# Walking a minibinder across a bacterial DUF4314 protein

A tryptophan on a helix near the amino terminus was the most distinctive residue of this site. The target, a bacterial DUF4314 domain-containing protein, was paired with a 79-residue minibinder. However plausible they seem, all the structures and binding effects here were computed, never measured.

Target sequence: MNEWERLHQQAKRYQTEYPPGTRIMLLSTGRDPNPVEDQTRGTVKVVDDIGTLHCSFDNGRSLGVVPGEDSFRKLTEEELAEEQESGMTEDQGPVMGM

Starting binder: QTLDDFFDFVVEFKREDPSRKLFFLNTGDDSATAAFYDNGRLYLIKYSSDTGKITISPDETLSDDDEFDEWFRRNPRRR

The binder's second helix met that tryptophan, target Trp4, along with target Leu7 and Ile50. Its first strand formed backbone hydrogen bonds with target Asp49 and Asp48, its first helix covered target Val46, and its tail reached an acidic patch around target Asp32. Each variant was built from and compared with the best design so far, the incumbent.

## 1. Positions 21 and 23

The predicted binding call for asparagine in place of Lys21 and lysine in place of Phe23 was a large loss. Both original side chains had rested against target Trp4, and neither replacement did. Lys23 formed a salt bridge with target Asp49, but binder Lys14 and Leu22 lost their bonds to that residue. A new charge pair apparently could not repay the lost packing and strand pairing.

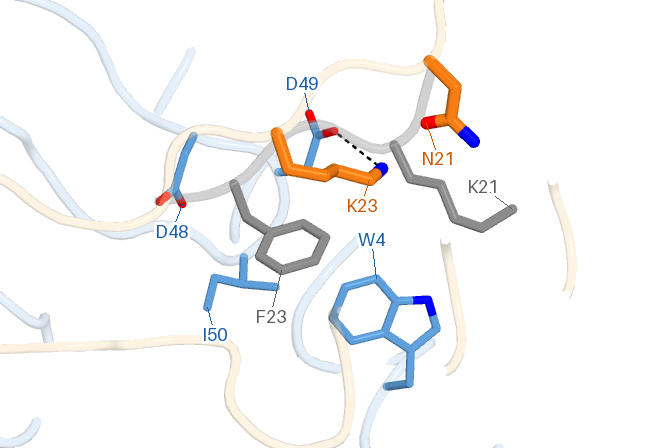
Lysine in place of Phe23 and asparagine in place of Lys21 near target Trp4, Asp49 and Ile50, with old side chains gray, new ones orange and target residues blue. Each close-up shows one of several predicted models, with close polar atoms joined by dashes; the text goes by what most predictions agree on, which may be fewer bonds.

## 2. Positions 22 and 27

For methionine in place of Leu22 and asparagine in place of Thr27, the computed call was better. Met22 preserved the backbone bonds to target Asp49 and added contact with target Asp48. Where threonine had only grazed the surface, Asn27 hydrogen-bonded to target His54 and Ser62 and lay against target Leu63. Either mutation could have helped, and both were carried forward.

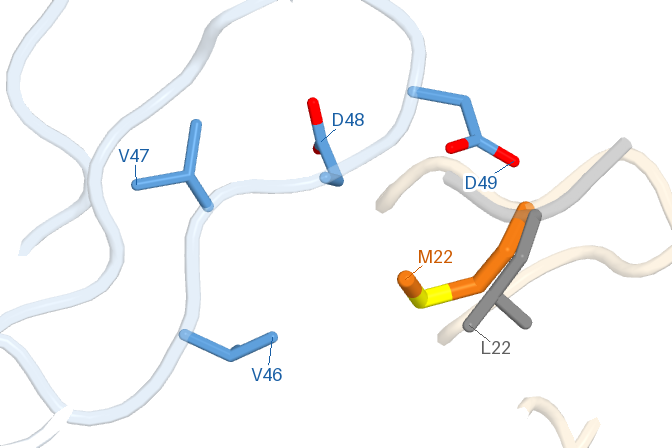
Methionine in place of Leu22, beside target Val46, Asp48 and Asp49.

## 3. Positions 7 and 21

The binder received tyrosine in place of Phe7 and serine in place of Lys21, and predicted binding declined. In the first helix, Tyr7 kept phenylalanine's contact with target Lys45 but lost target His54. Ser21 still touched target Trp4, while binder Asn27 lost its bond to target Ser62. The added hydroxyl may have displaced the ring, though the shorter serine could share the blame.

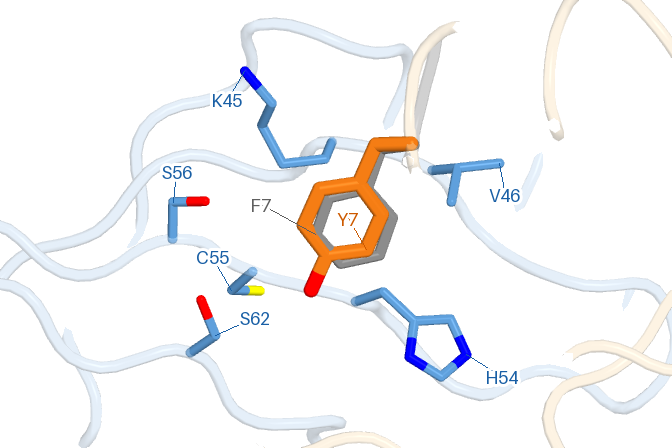
Tyrosine in place of Phe7, near target Lys45, His54 and Ser62.

## 4. Positions 14 and 24

The variant with glutamate in place of both Lys14 and Phe24 was predicted to reduce affinity sharply. No reliable bound arrangement emerged, so its contacts could not be read. Lys14 had paired with target Asp49, and Phe24 had covered target Val46, Asp48 and His54. Two new carboxylates near those aspartates would plausibly be repelled.

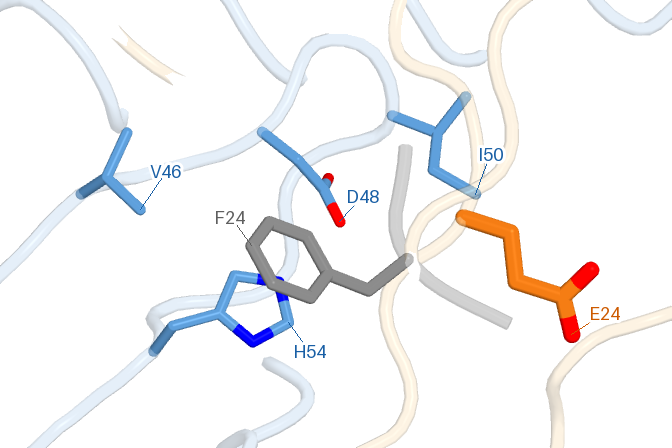
Glutamate in place of Phe24, with target Val46, Asp48 and His54.

## 5. Positions 11 and 72

Leucine in place of Val11 and tyrosine in place of Phe72 came out as a predicted loss. Leu11 retained target Val46 and also reached target Pro20. In the second helix, Tyr72 kept target Leu7 and Ile50 but gave up target Glu3 and Trp4. Binder Asp69 and Arg77 also lost hydrogen bonds, suggesting a disturbance along this end of the binder.

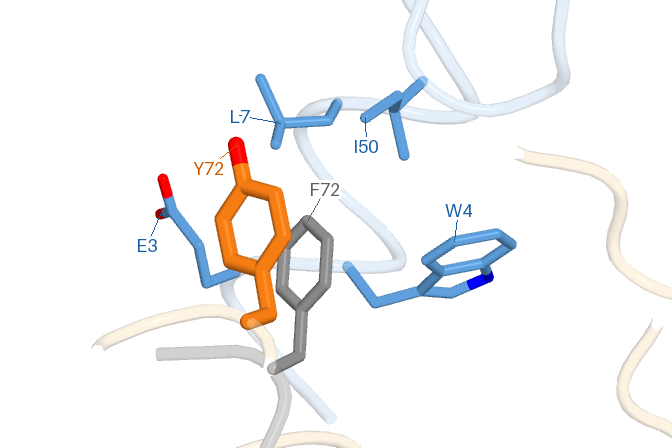
Tyrosine in place of Phe72, among target Glu3, Trp4, Leu7 and Ile50.

## 6. Positions 72 and 77

With tyrosine in place of Phe72 and methionine in place of Arg77, the modelled call was worse. Tyr72 held on to target Ile50 alone. In the tail, Arg77 had lain along target Ile50 and Val66 and hydrogen-bonded to target Thr52, whereas Met77 made no lasting contact. Methionine has a long nonpolar chain but lacks arginine's hydrogen-bond donors.

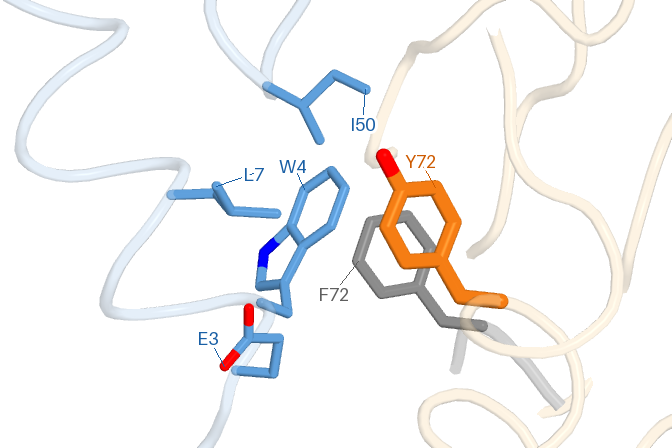
Tyrosine in place of Phe72, beside target Trp4, Leu7 and Ile50.

## 7. Positions 22 and 72

Phenylalanine in place of Met22 and tyrosine in place of Phe72 brought a steep decline in predicted binding. Phe22 kept methionine's contacts and added target Val46, so the contacts did not explain the size of the drop. Tyr72 again missed target Trp4. That recurring loss suggested a hydroxyl fitted poorly in this largely nonpolar patch, although the mutation was never tested alone.

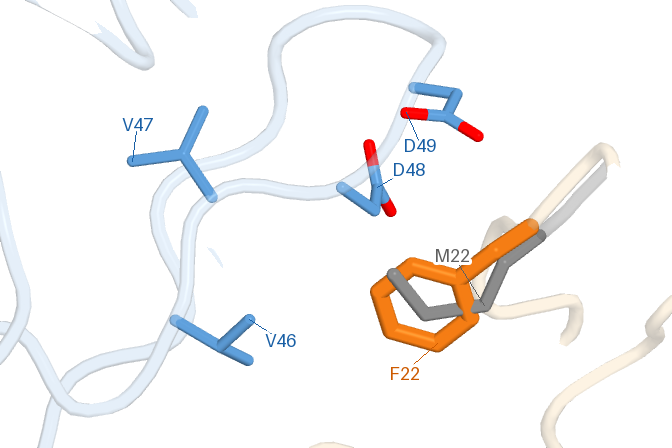
Phenylalanine in place of Met22, near target Val46, Asp48 and Asp49.

## 8. Positions 28 and 69

Threonine in place of Gly28 and tyrosine in place of Asp69 were together predicted to enhance affinity. Thr28, like glycine, only brushed target Ser62. Asp69 had hydrogen-bonded to target Asn2, while Tyr69 lay against both target Asn2 and Trp4. Added packing or removal of a charge near the target's acidic amino terminus may have helped, though threonine could also have stiffened the strand. Both mutations joined the incumbent.

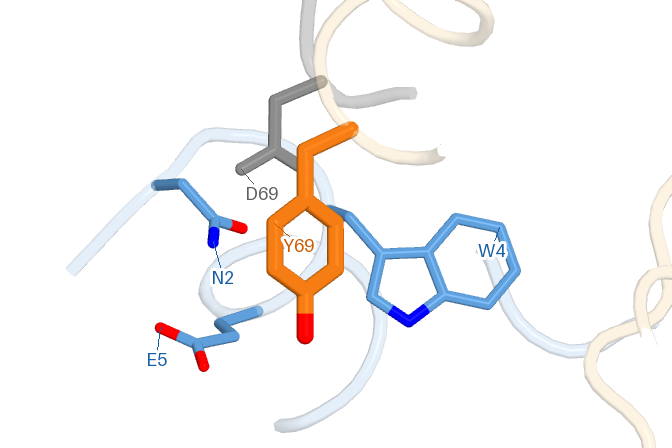
Tyrosine in place of Asp69, beside target Asn2, Trp4 and Glu5.

## 9. Positions 20 and 69

The predicted call for alanine in place of Arg20 and arginine in place of Tyr69 was essentially no change. Loop position 20 only skimmed target Asp49 with either side chain. Arg69 kept target Asn2 but lost target Trp4, so that aromatic contact seemed dispensable, perhaps offset by a positive charge near the target's glutamates. The incumbent stayed.

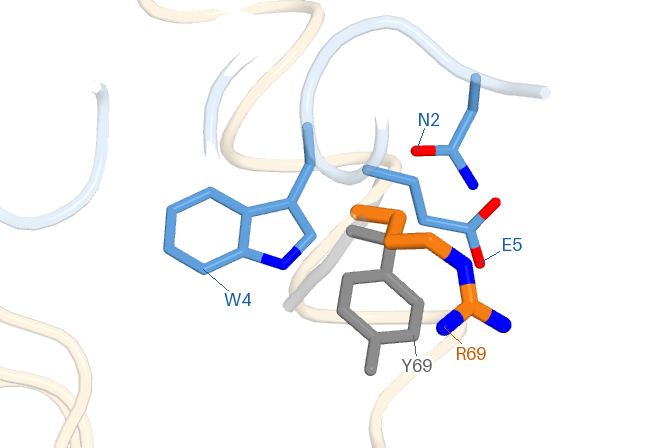
Arginine in place of Tyr69, near target Asn2, Trp4 and Glu5.

## 10. Positions 28 and 68

For lysine in place of Thr28 and tryptophan in place of Phe68, the computed call was far worse. Lys28 gained a salt bridge to target Asp32 and a bond to the backbone of target Asn34, but approached the like charge of target Arg61. Trp68 met target Trp4 as phenylalanine had, while binder Phe24 slipped off target Val46. Repulsion or extra bulk may have outweighed the new bonds.

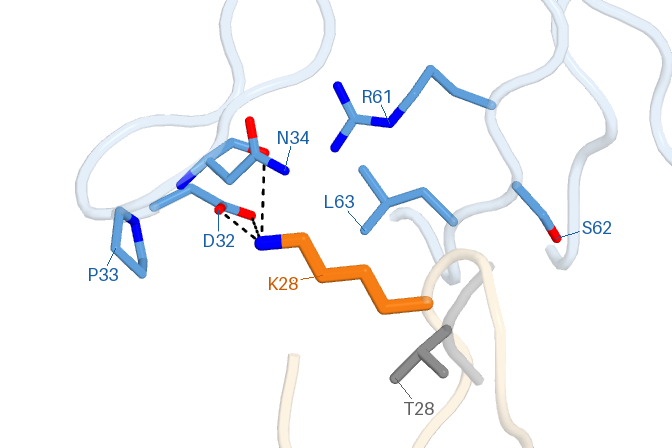
Lysine in place of Thr28, among target Asp32, Asn34, Arg61 and Leu63.

## 11. Positions 11 and 27

The binder took isoleucine in place of Val11 and leucine in place of Asn27, and predicted binding improved. Ile11 stayed on target Val46 with a slightly larger side chain. Leu27 traded hydrogen bonds to target His54 and Ser62 for packing against both, and met target Leu63 as well. Nonpolar cover may suit this surface, since polar groups must shed water before bonding. Both mutations were kept.

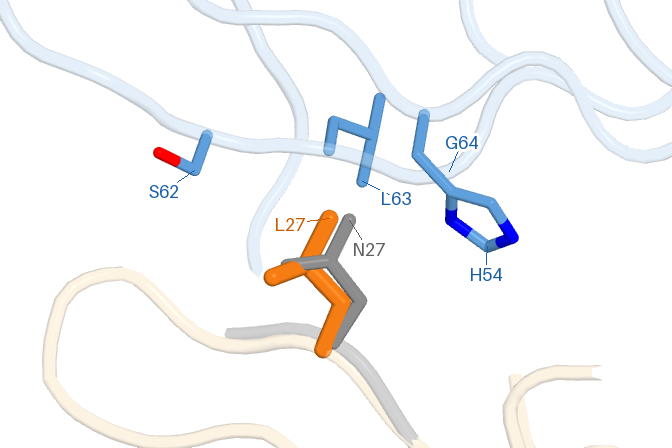
Leucine in place of Asn27, against target His54, Ser62 and Leu63.

## 12. Positions 68 and 72

The variant with leucine in place of both Phe68 and Phe72 was expected to bind much more weakly. Both leucines touched target Trp4, but Leu72 no longer reached target Glu3, Leu7 or Ile50. Binder Asp65 also came close to the like charge of target Glu5. Hydrophobicity alone seemed insufficient without the breadth of the rings.

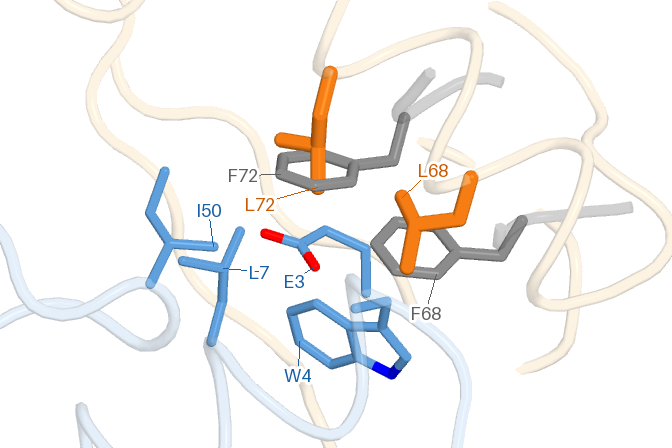
Leucine in place of Phe72 and Phe68, near target Trp4, Leu7 and Ile50.

## 13. Positions 24 and 79

Glutamine in place of Phe24 and asparagine in place of Arg79 gave a large predicted loss. Gln24 kept the backbone bond to target Asp48 and hydrogen-bonded to target His54, but left target Val46. Arg79 had formed salt bridges with target Asp32, Glu69 and Asp70, whereas short, neutral Asn79 scarcely reached the first of these. Either sacrifice could have been costly.

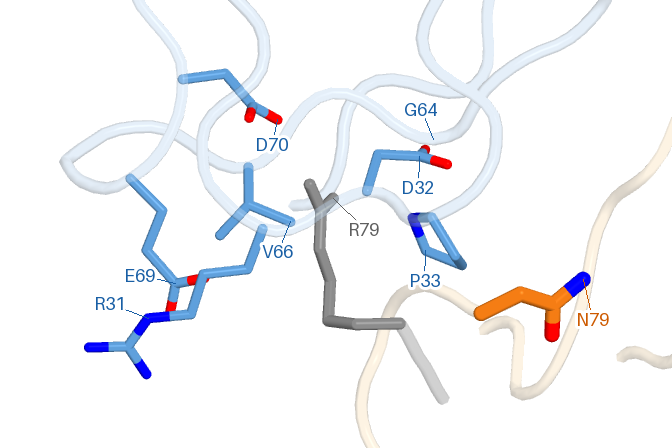
Asparagine in place of Arg79, near target Asp32, Glu69 and Asp70.

## 14. Positions 27 and 69

With threonine in place of Leu27 and aspartate in place of Tyr69, the modelled call was much worse. Both mutations restored starting residues. Thr27 lost target Ser62 and Leu63 and only grazed target His54, while Asp69 regained its hydrogen bond to target Asn2 but lost target Trp4. This supported the combined value of the earlier mutations without separating them.

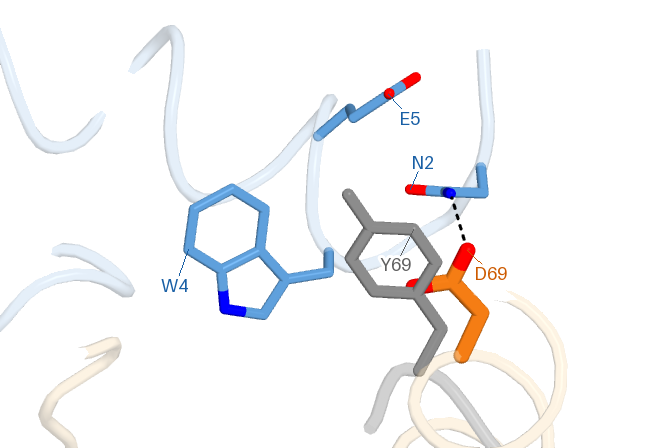
Aspartate in place of Tyr69, beside target Asn2, Trp4 and Glu5.

## 15. Positions 14 and 21

Alanine in place of Lys14 and glutamate in place of Lys21 sent predicted binding sharply down. Ala14 could not keep the salt bridge to target Asp49. Glu21 still touched target Trp4 and gained a hydrogen bond to target His8, but brought its negative charge near that same aspartate. Attraction had probably given way to repulsion.

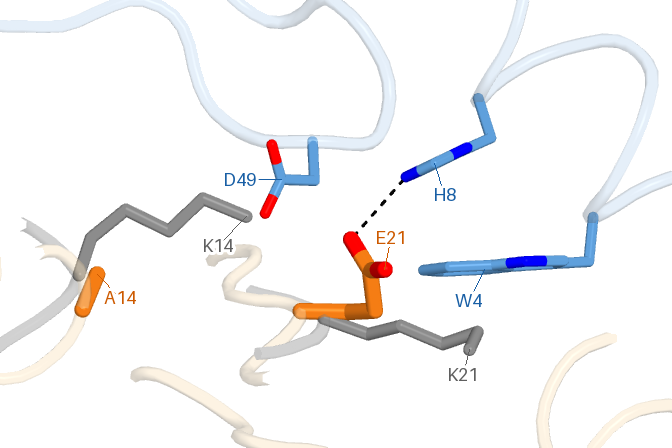
Glutamate in place of Lys21 and alanine in place of Lys14, near target Trp4, His8 and Asp49.

## 16. Positions 3 and 27

Phenylalanine in place of Leu3 and aspartate in place of Leu27 were predicted to reduce affinity greatly. Leu3 had been marginal, just brushing target Ser62, and Phe3 found no stable partner. Asp27 hydrogen-bonded to target His54 but abandoned target Ser62 and Leu63. Lost cover and the cost of stripping water from a carboxylate were plausible causes.

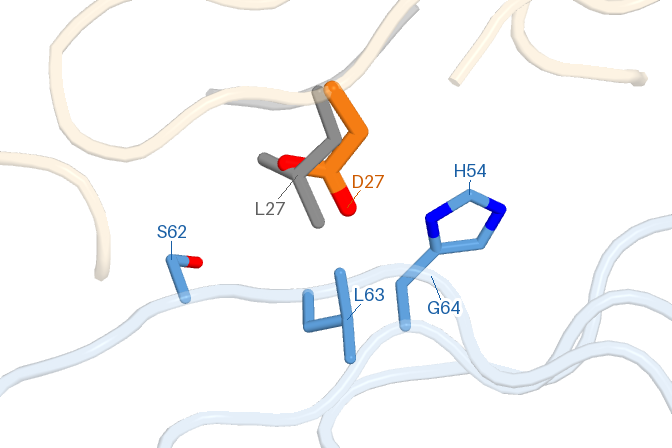
Aspartate in place of Leu27, near target His54, Ser62 and Leu63.

## 17. Positions 23 and 27

The predicted call for alanine in place of Phe23 and asparagine in place of Leu27 was a heavy loss. Ala23 kept target Ile50 but lost target Trp4 and Asp48, and the binder shifted on the target. Asn27 now hardly met target His54. Because asparagine had bonded well there before, the missing ring was the likelier cause of the shift.

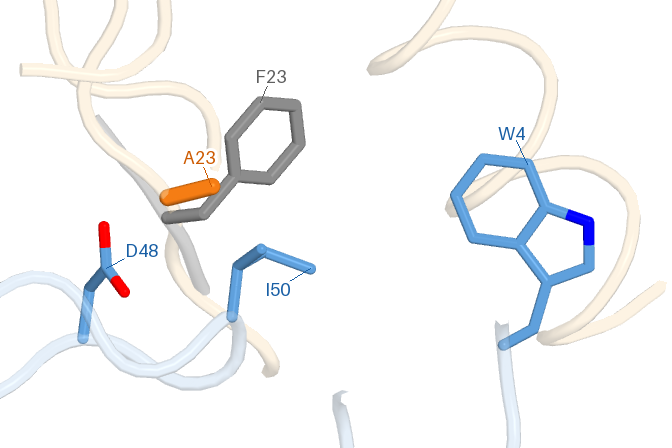
Alanine in place of Phe23, with target Trp4, Asp48 and Ile50.

## 18. Positions 22 and 23

For serine in place of Met22 and methionine in place of Phe23, the computed call was far worse. Ser22 added hydrogen bonds to target Asp49 but lost contact with target Asp48. Met23 touched only target Ile50. Like lysine and alanine before it, it failed to reach target Trp4, and the extra polar bonds apparently did not compensate.

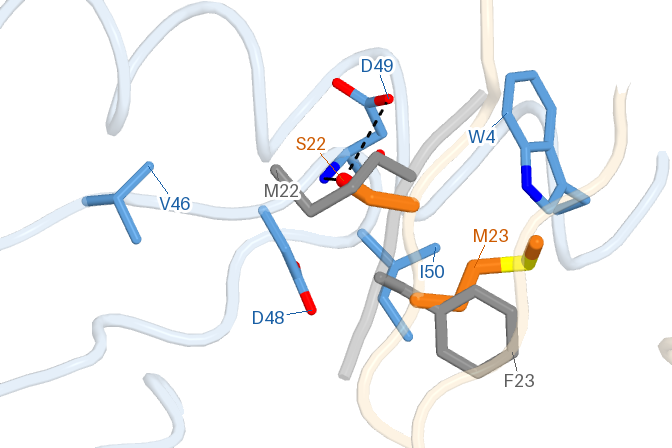
Serine in place of Met22 and methionine in place of Phe23, near target Trp4, Asp48, Asp49 and Ile50.

## What the predictions favored

The best design was variant 11, carrying Ile11, Met22, Leu27, Thr28 and Tyr69. It had a confidently modelled interface and was predicted to bind far better than the starting binder.

Final binder: QTLDDFFDFVIEFKREDPSRKMFFLNLTDDSATAAFYDNGRLYLIKYSSDTGKITISPDETLSDDDEFYEWFRRNPRRR

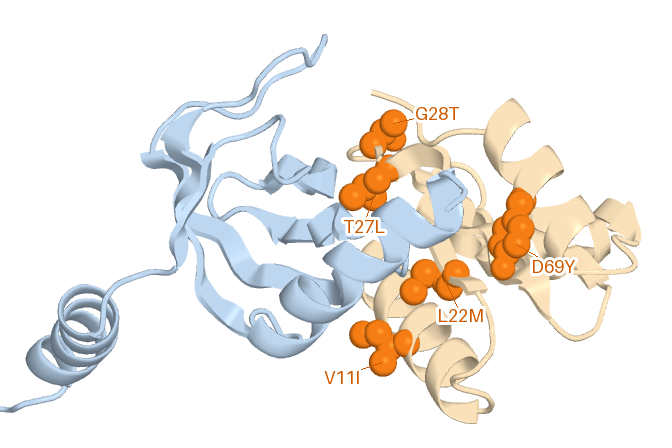
The final complex, with the target pale blue, the binder pale orange and side chains that differ from the start as orange spheres.

Because mutations came in pairs, preferences at single positions remained inferences. The predictions favored phenylalanines at binder positions 23, 68 and 72 around target Trp4, with 23 and 72 also covering target Ile50. Phenylalanines at binder positions 7 and 24 and isoleucine at 11 suited the surface formed by target Lys45, Val46 and His54. Along the binder's first strand, methionine at 22 preserved backbone pairing with target Asp49, and leucine at 27 covered target His54, Ser62 and Leu63.

Around that core, the predictions favored binder Lys14 facing target Asp49, binder Arg77 reaching target Thr52, and binder Arg79 in the target's acidic patch. Binder position 69 accepted tyrosine or arginine. They disfavored acids at binder positions 14, 21, 24, 27 and 69, tyrosine at 7 or 72, lysine at 28 near target Arg61, and giving up the core's aromatic packing for new polar bonds.